Designing a nanobody against a Ruegeria DUF6497 family protein

The target, a DUF6497 family protein from an unclassified Ruegeria: MFSALCSPGLAQSDAPLPVPSGQPVHLDDVLLDNNPGELWVRFRFIAPRIGGTVGRITYDVASKDMEHLCQILAVPYVAEHELQPARVVISLSDRPLEFGDVAPDATQFFEAYRLEQSRCIWEGL

The starting nanobody, numbered sequentially along its chain: QVQLVESGGGSVQPGESLRLSCQASGRSIRNFAMAWYRQAPGKQRELVARILNTLITNYGDSAWGRFTISRDNTRNTVYLQMTSLNVEDTAVYYCNGFALRLDPDVSDGIYWGRGTQVTVSS

Predicted starting complex, target first:
């Protein structure tokens, strides 16, 4: 008997999201990563086309997709849930990865942004 | 807090190689994604290479097939081996550290070095 309520975040979120490259991307998970004085919200996506070698989506192409996902998905999400993150992290993985697993054949891209006036600003600026 | 100091930059001719080093201090890089970015005059900073604590690597388009990132957690150091350099590789190269998760000991999460100049000219 499972009396604990499962979070709605365990529901499948398989719908493809449009991105500039046209690659298939879907949201895998949203993690709220907190410590004293700072909240990071991590949006974790699955993007199978970033893996492999032949015809793969390269990092430079995917970086535009990640910025787009920050703008069209992360910004509305944090507004809807009344969050004030210090950072938004967008990650793409070619396959589901558990934290801490050694996966040298996997591909994972990510970038961090701060939100200013509902705009995603890349942290390298 | 983490301090990152790059070294190994310099002037070389096209086709030559350089090895950059990034020494971290203050904390172990064991749980960080470490990266090299570069910025040429008049351009935006761009990813060159990244290596996660899980040994997953990423390469920007400009570095693909020519550069190799590696890490030595016991020496708290990250390396970038650059081969087949060309004039378009001329830039300041920056070491970057990115905490893979926040915890009570990692309050800022993102760290940058001051950069090291690489110049490729004939």
């Amino acid at each position: 008997m499972f009396s604990a309520l499962c979070s709605p975040g365990l529901a499948q979120s398989d719908a493809p999201l449009p991105v500039p490259s046209g690659q298939p991307v879907h949201l895998d998970d949203v993690l709220l990563d907190n410590n004293p004085g700072e909240l990071w919200v991590r949006f974790r996506f699955i993007a199978p086309r970033i893996g492999g070698t032949v015809g793969r989506i390269t990092y430079d192409v995917a970086s535009k997709d990640m910025e787009h996902l920050c703008q069209i998905l992360a910004v509305p999400y944090v507004a809807e849930h009344e969050l004030q993150p210090a950072r938004v992290v967008i990650s793409l993985s070619d396959r589901p990865l558990e934290f801490g697993d050694v996966a040298p054949d996997a591909t994972q891209f990510f970038e961090a942004y701060r939100l200013e006036q509902s705009r995603c600003i890349w942290e390298g600026l | 807090q983490v301090q990152l100091v790059e070294s190994g930059g310099g002037s070389v001719q096209p086709g030559e190689s350089l090895r950059l080093s990034c020494q971290a201090s203050g904390r172990s890089i064991r749980n960080f994604a470490m990266a090299w970015y570069r910025q040429a005059p008049g351009k935006q900073r761009e990813l060159v290479a990244r290596i996660l604590n899980t040994l997953i690597t990423n390469y920007g388009d400009s570095a693909w097939g020519r550069f190799t990132i590696s890490r030595d957690n016991t020496r708290n150091t990250v390396y970038l081996q650059m081969t087949s350099l060309n004039v378009e590789d001329t830039a300041v190269y920056y070491c970057n550290g990115f905490a893979l998760r926040l915890d009570p000991d990692v309050s800022d999460g993102i760290y940058w070095g001051r950069g090291t100049q690489v110049t490729v000219s004939s």

Every structure and every effect on binding here comes from computation, not experiment.

1. Here is the call for I56->F: predicted binding is down. In CDR2, I56 rests against target A106, whereas the phenylalanine meets target T107. Nearby, binder N58 loses its hydrogen bond to the backbone of target Q108, so the ring may be too bulky here. The starting design remains the baseline.

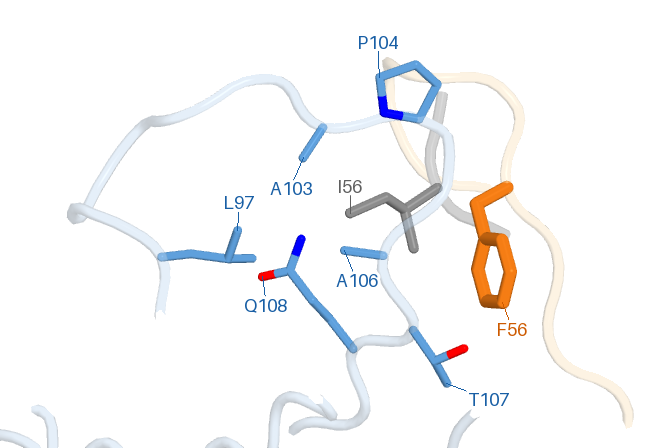
I56->F near target A106, T107 and Q108, with the old side chain gray, the new one orange and target residues blue. These views use one predicted model apiece and draw its polar contacts as dashes; some don't hold up in repeat predictions, and the text doesn't count them.

2. For this binder, N58->D/F98->L/D108->R is predicted to hinder binding severely. In the baseline, N58 lies against target Y59 and F109, while F98 in CDR3 covers target W40, V89, F110 and A112. Binder D108 only grazes the surface. The variant cannot be placed reliably, so we can neither read its contacts nor blame one mutation, and we discard it.

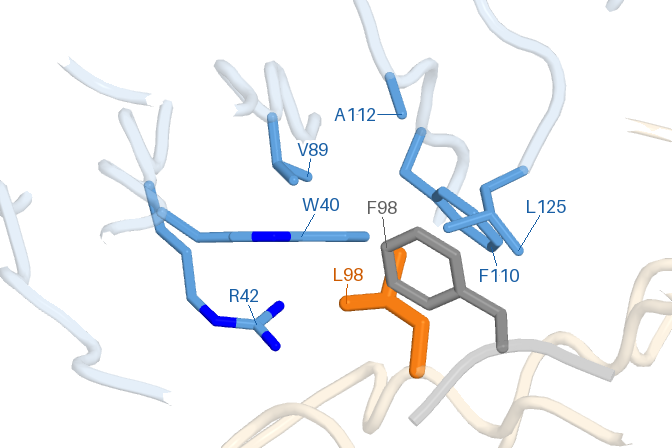
F98->L among target W40, V89, F110 and A112.

3. Next is N58->Q/L100->M/R101->W, and its modelled binding is weaker than the baseline's. Binder Q58 still touches target Y59 and F109, but the hydrogen bond to Q108 is gone. In CDR3, M100 keeps the backbone hydrogen bond to target R42, while W101 gives up arginine's salt bridge with target D33. Either lost bond could matter, and this variant cannot separate them. The baseline stands.

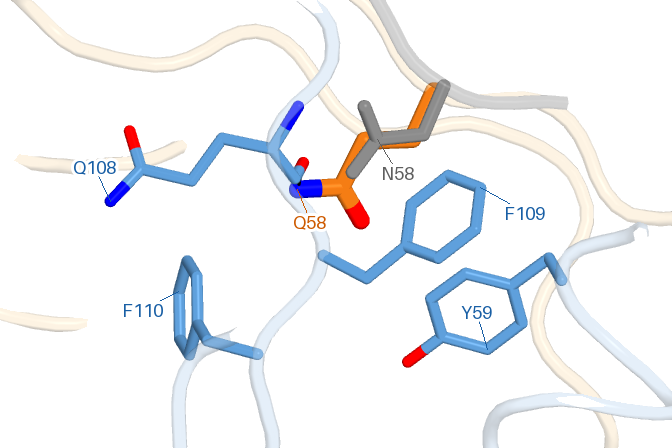
N58->Q beside target Y59, Q108 and F109.

4. For I56->T/F98->Y/L100->Y, the forecast is little change in affinity. Binder T56 trades its contact with target A106 for a hydrogen bond to the backbone of target P104. Y98 stays on target W40 and F110, lets go of V89 and A112, and hydrogen-bonds to R42, which residue 100 releases. Polar gains may offset lost packing, and we keep the baseline.

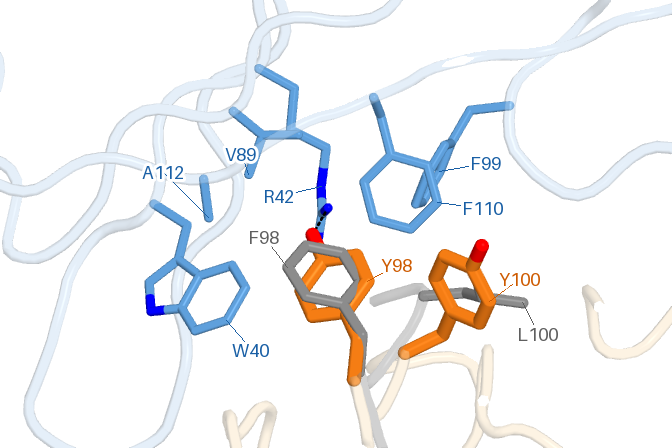
F98->Y/L100->Y near target W40, R42 and F110.

5. Carrying R101->L, the binder is expected to roughly match the baseline. The salt bridge with target D33 and the contact with target F99 disappear, while binder T54 and D108 pick up contacts with target D101 and W40, respectively. The bridge looks dispensable, which shifts suspicion in variant 3 toward its other changes. We retain R101.

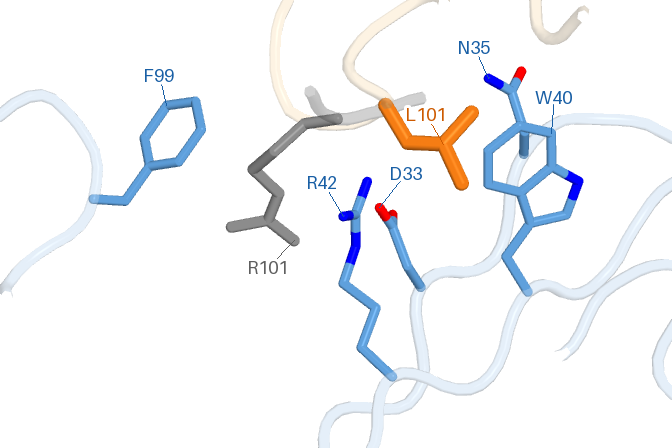
R101->L near target D33, R42 and F99.

6. The call for A99->P is that predicted binding goes up. This CDR3 alanine only brushes target W40 and R42, but proline sits against W40. Its compact ring suits an aromatic surface, and it may also stiffen the loop in a useful shape. This becomes the baseline.

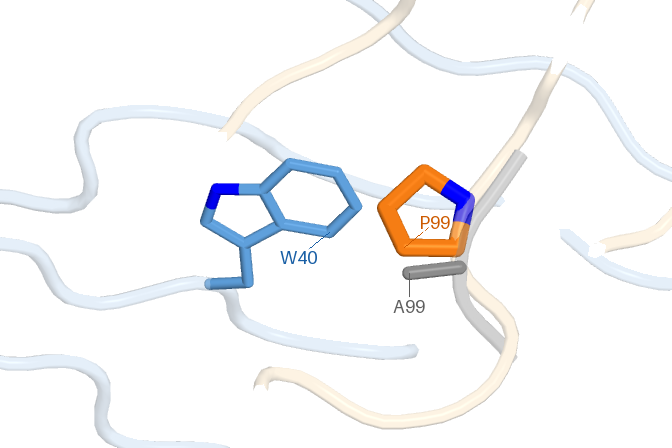
A99->P beside target W40.

7. In the model, D108->E helps binding. The CDR3 aspartate makes only glancing contact with target N35, E38 and W40, whereas E108 hydrogen-bonds to N35 through its own backbone. Since the charge is unchanged, the longer side chain may work indirectly, letting the loop settle against the target. We carry it forward with P99.

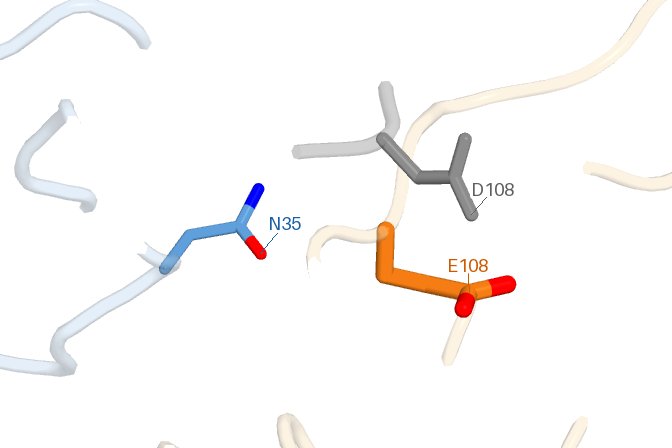
D108->E beside target N35.

8. With D105->S, computed binding is on par with the baseline. D105 in CDR3 just skims target P36, and serine makes no lasting contact. There seems to be little to lose at this position, and the baseline stays.

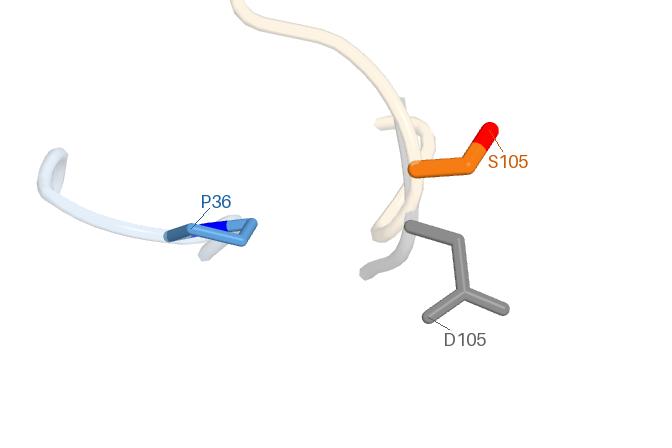
D105->S near target P36.

9. A33->V is flagged for a large predicted loss of affinity. Both residues touch target F110 from CDR1, but the surroundings shift. In the framework, binder Y37 loses a hydrogen bond that the baseline makes to target E111, and R45 leaves target W122. Valine's extra methyl groups probably crowd a snug spot and push the binder out of place. We keep alanine.

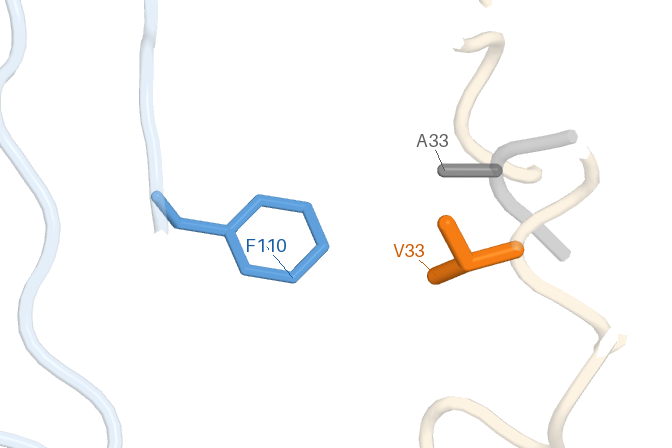
A33->V against target F110.

10. Carrying I56->S/L102->F/S107->D, the binder forms a much weaker modelled interaction than the baseline. Residue 56 swaps its current contact with target P104 for a hydrogen bond to the backbone of target A106. In CDR3, L102 spans target D33, N35 and W40, but phenylalanine reaches only W40, and D107 loses serine's faint touch. Binder E108 also loses its bond to N35. A disturbed CDR3 is plausible, though no mutation is isolated, and we drop all three.

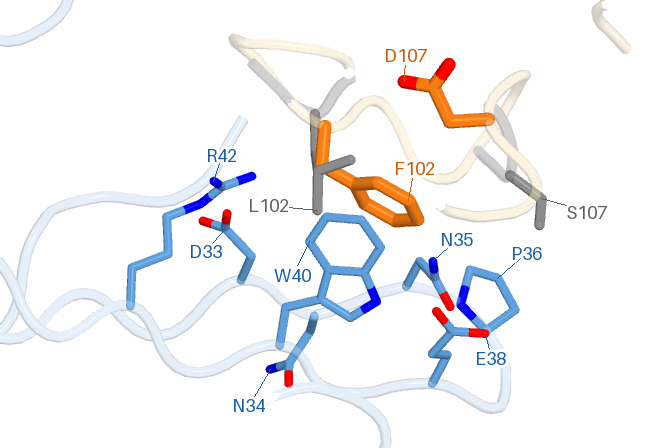
L102->F/S107->D near target D33, N35, P36 and W40.

11. The call for I110->R is that predicted binding falls sharply. In CDR3, I110 lies against target W40 and E123. Arginine stays with E123 and hydrogen-bonds to its backbone, but leaves W40, while binder F98 slips off target V89. The new bond apparently cannot repay the lost hydrophobic packing, so isoleucine stays.

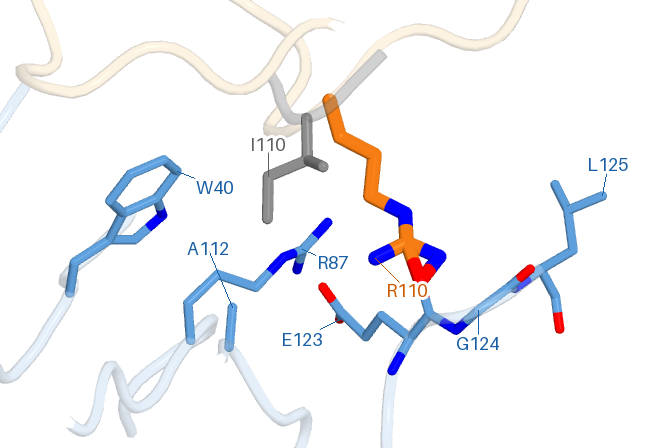
I110->R among target W40, R87 and E123.

12. For this binder, P99->W is expected to hinder binding badly. Despite its size, tryptophan hardly reaches target W40, where proline sat well, and binder E108 again loses its bond to target N35. This suggests that position 99 rewards compact fit and loop shape over hydrophobic bulk. We keep proline.

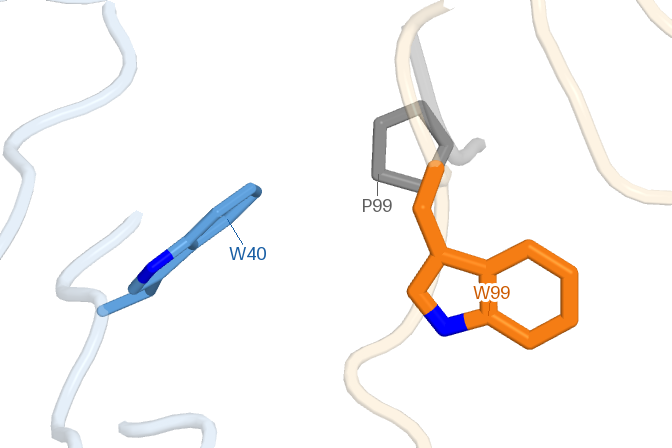
P99->W beside target W40.

13. Now take R50->P/L52->Y/S107->F, whose predicted binding is far weaker than the baseline's. In CDR2, R50 hydrogen-bonds to target Y59 and the backbone of F110, lies against F110 and forms a salt bridge with E111. Binder L52 also touches F110, while S107 is peripheral. The variant has no dependable modelled position. Proline cannot supply arginine's polar bonds, making it the likeliest cause, though it is not tested alone. The baseline holds.

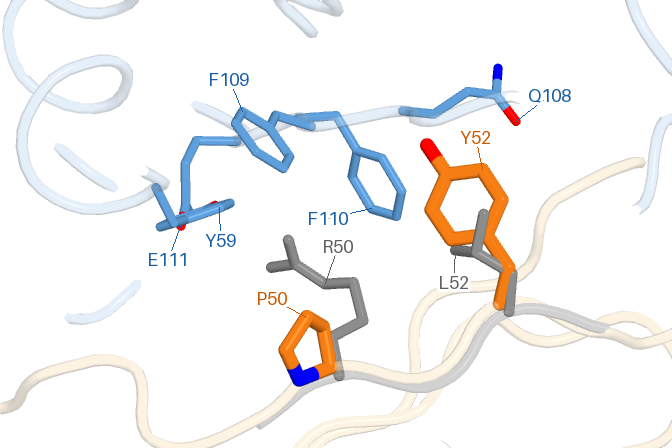
R50->P/L52->Y near target Y59, F110 and E111, with the variant laid onto the earlier design's pose.

14. M34->V/L52->M/N53->D is flagged for a predicted gain in affinity. Binder M52 touches target F110, as leucine did, while position 34 in CDR1 and position 53 in CDR2 make no persistent contact before or after. Binder I56 moves from target P104 to Q108, I110 gains target R87, and T54 leaves target V102. The binder may be seated better, but the contacts do not show which mutation is responsible. All three enter the baseline.

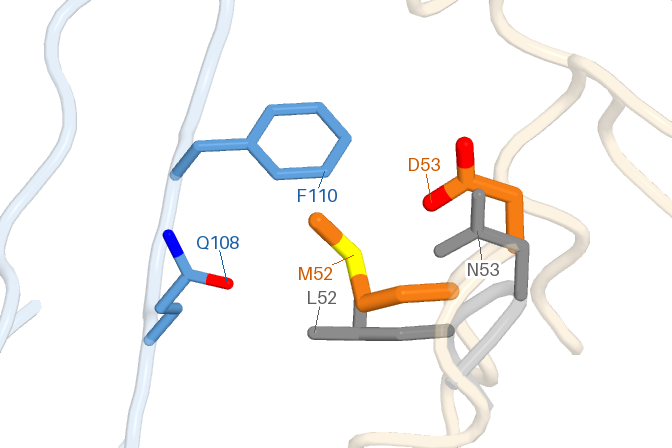
L52->M/N53->D near target Q108 and F110.

15. Carrying L100->E, the binder has a computed interaction about equal to the baseline's. L100 by now only grazes target R42, and glutamate restores the backbone hydrogen bond without forming a salt bridge. Binder T54 regains target V102, while I56 leaves target A106. These shifts seem to cancel, and we keep leucine.

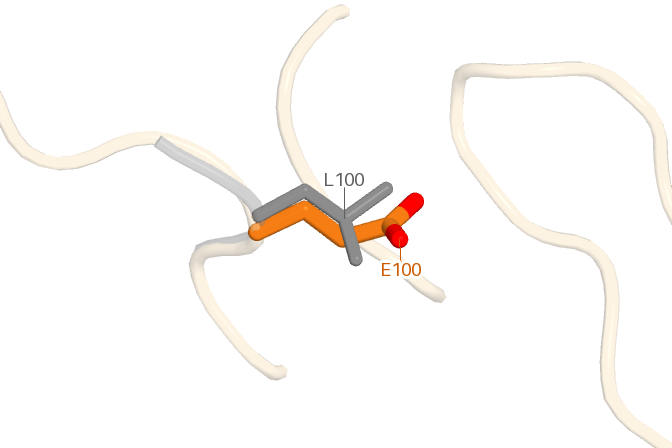
L100->E, with no target residue close enough to be drawn.

The best design carries M34->V/L52->M/N53->D/A99->P/D108->E. Its interface is modelled with confidence, and its predicted binding is far better than at the start.

Its sequence: QVQLVESGGGSVQPGESLRLSCQASGRSIRNFAVAWYRQAPGKQRELVARIMDTLITNYGDSAWGRFTISRDNTRNTVYLQMTSLNVEDTAVYYCNGFPLRLDPDVSEGIYWGRGTQVTVSS

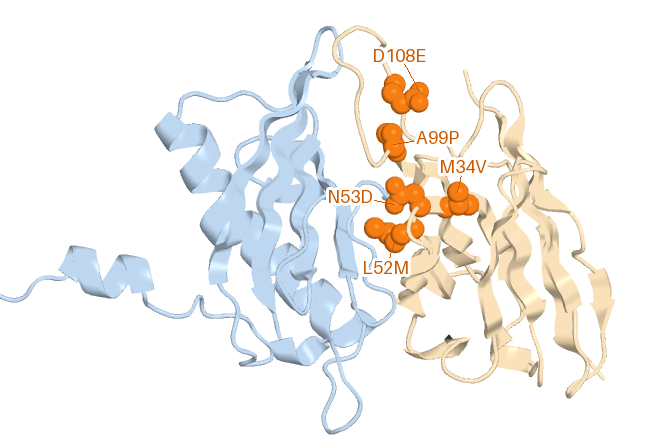
The final complex, with the target pale blue, the binder pale orange and side chains that differ from the start as orange spheres.

So what does this target want? The predictions favor close, mostly hydrophobic packing around two of its aromatic residues, F110 and W40. Against F110, the binder has a small alanine at 33, methionine or leucine at 52 and an aromatic ring at 98, which also reaches W40. Around W40, the favored choices are a compact proline at 99, leucine at 102 and isoleucine at 110, with glutamate at 108 bonding through its backbone to target N35.

The predictions also favor keeping binder R50 and N58, whose polar side chains engage target Y59 and the Q108 to E111 strand, although neither is changed alone. The framework adds contacts untested by mutation: binder Y37 and R45 on target W122, L47 on target Y59, and D61 on target T58 and D60.

Binder positions 100, 101 and 105 tolerate some substitution without predicted gain. The models argue against extra bulk at 33, phenylalanine at 56, tryptophan at 99 and arginine at 110, and against assuming that a new hydrogen bond will pay for lost packing.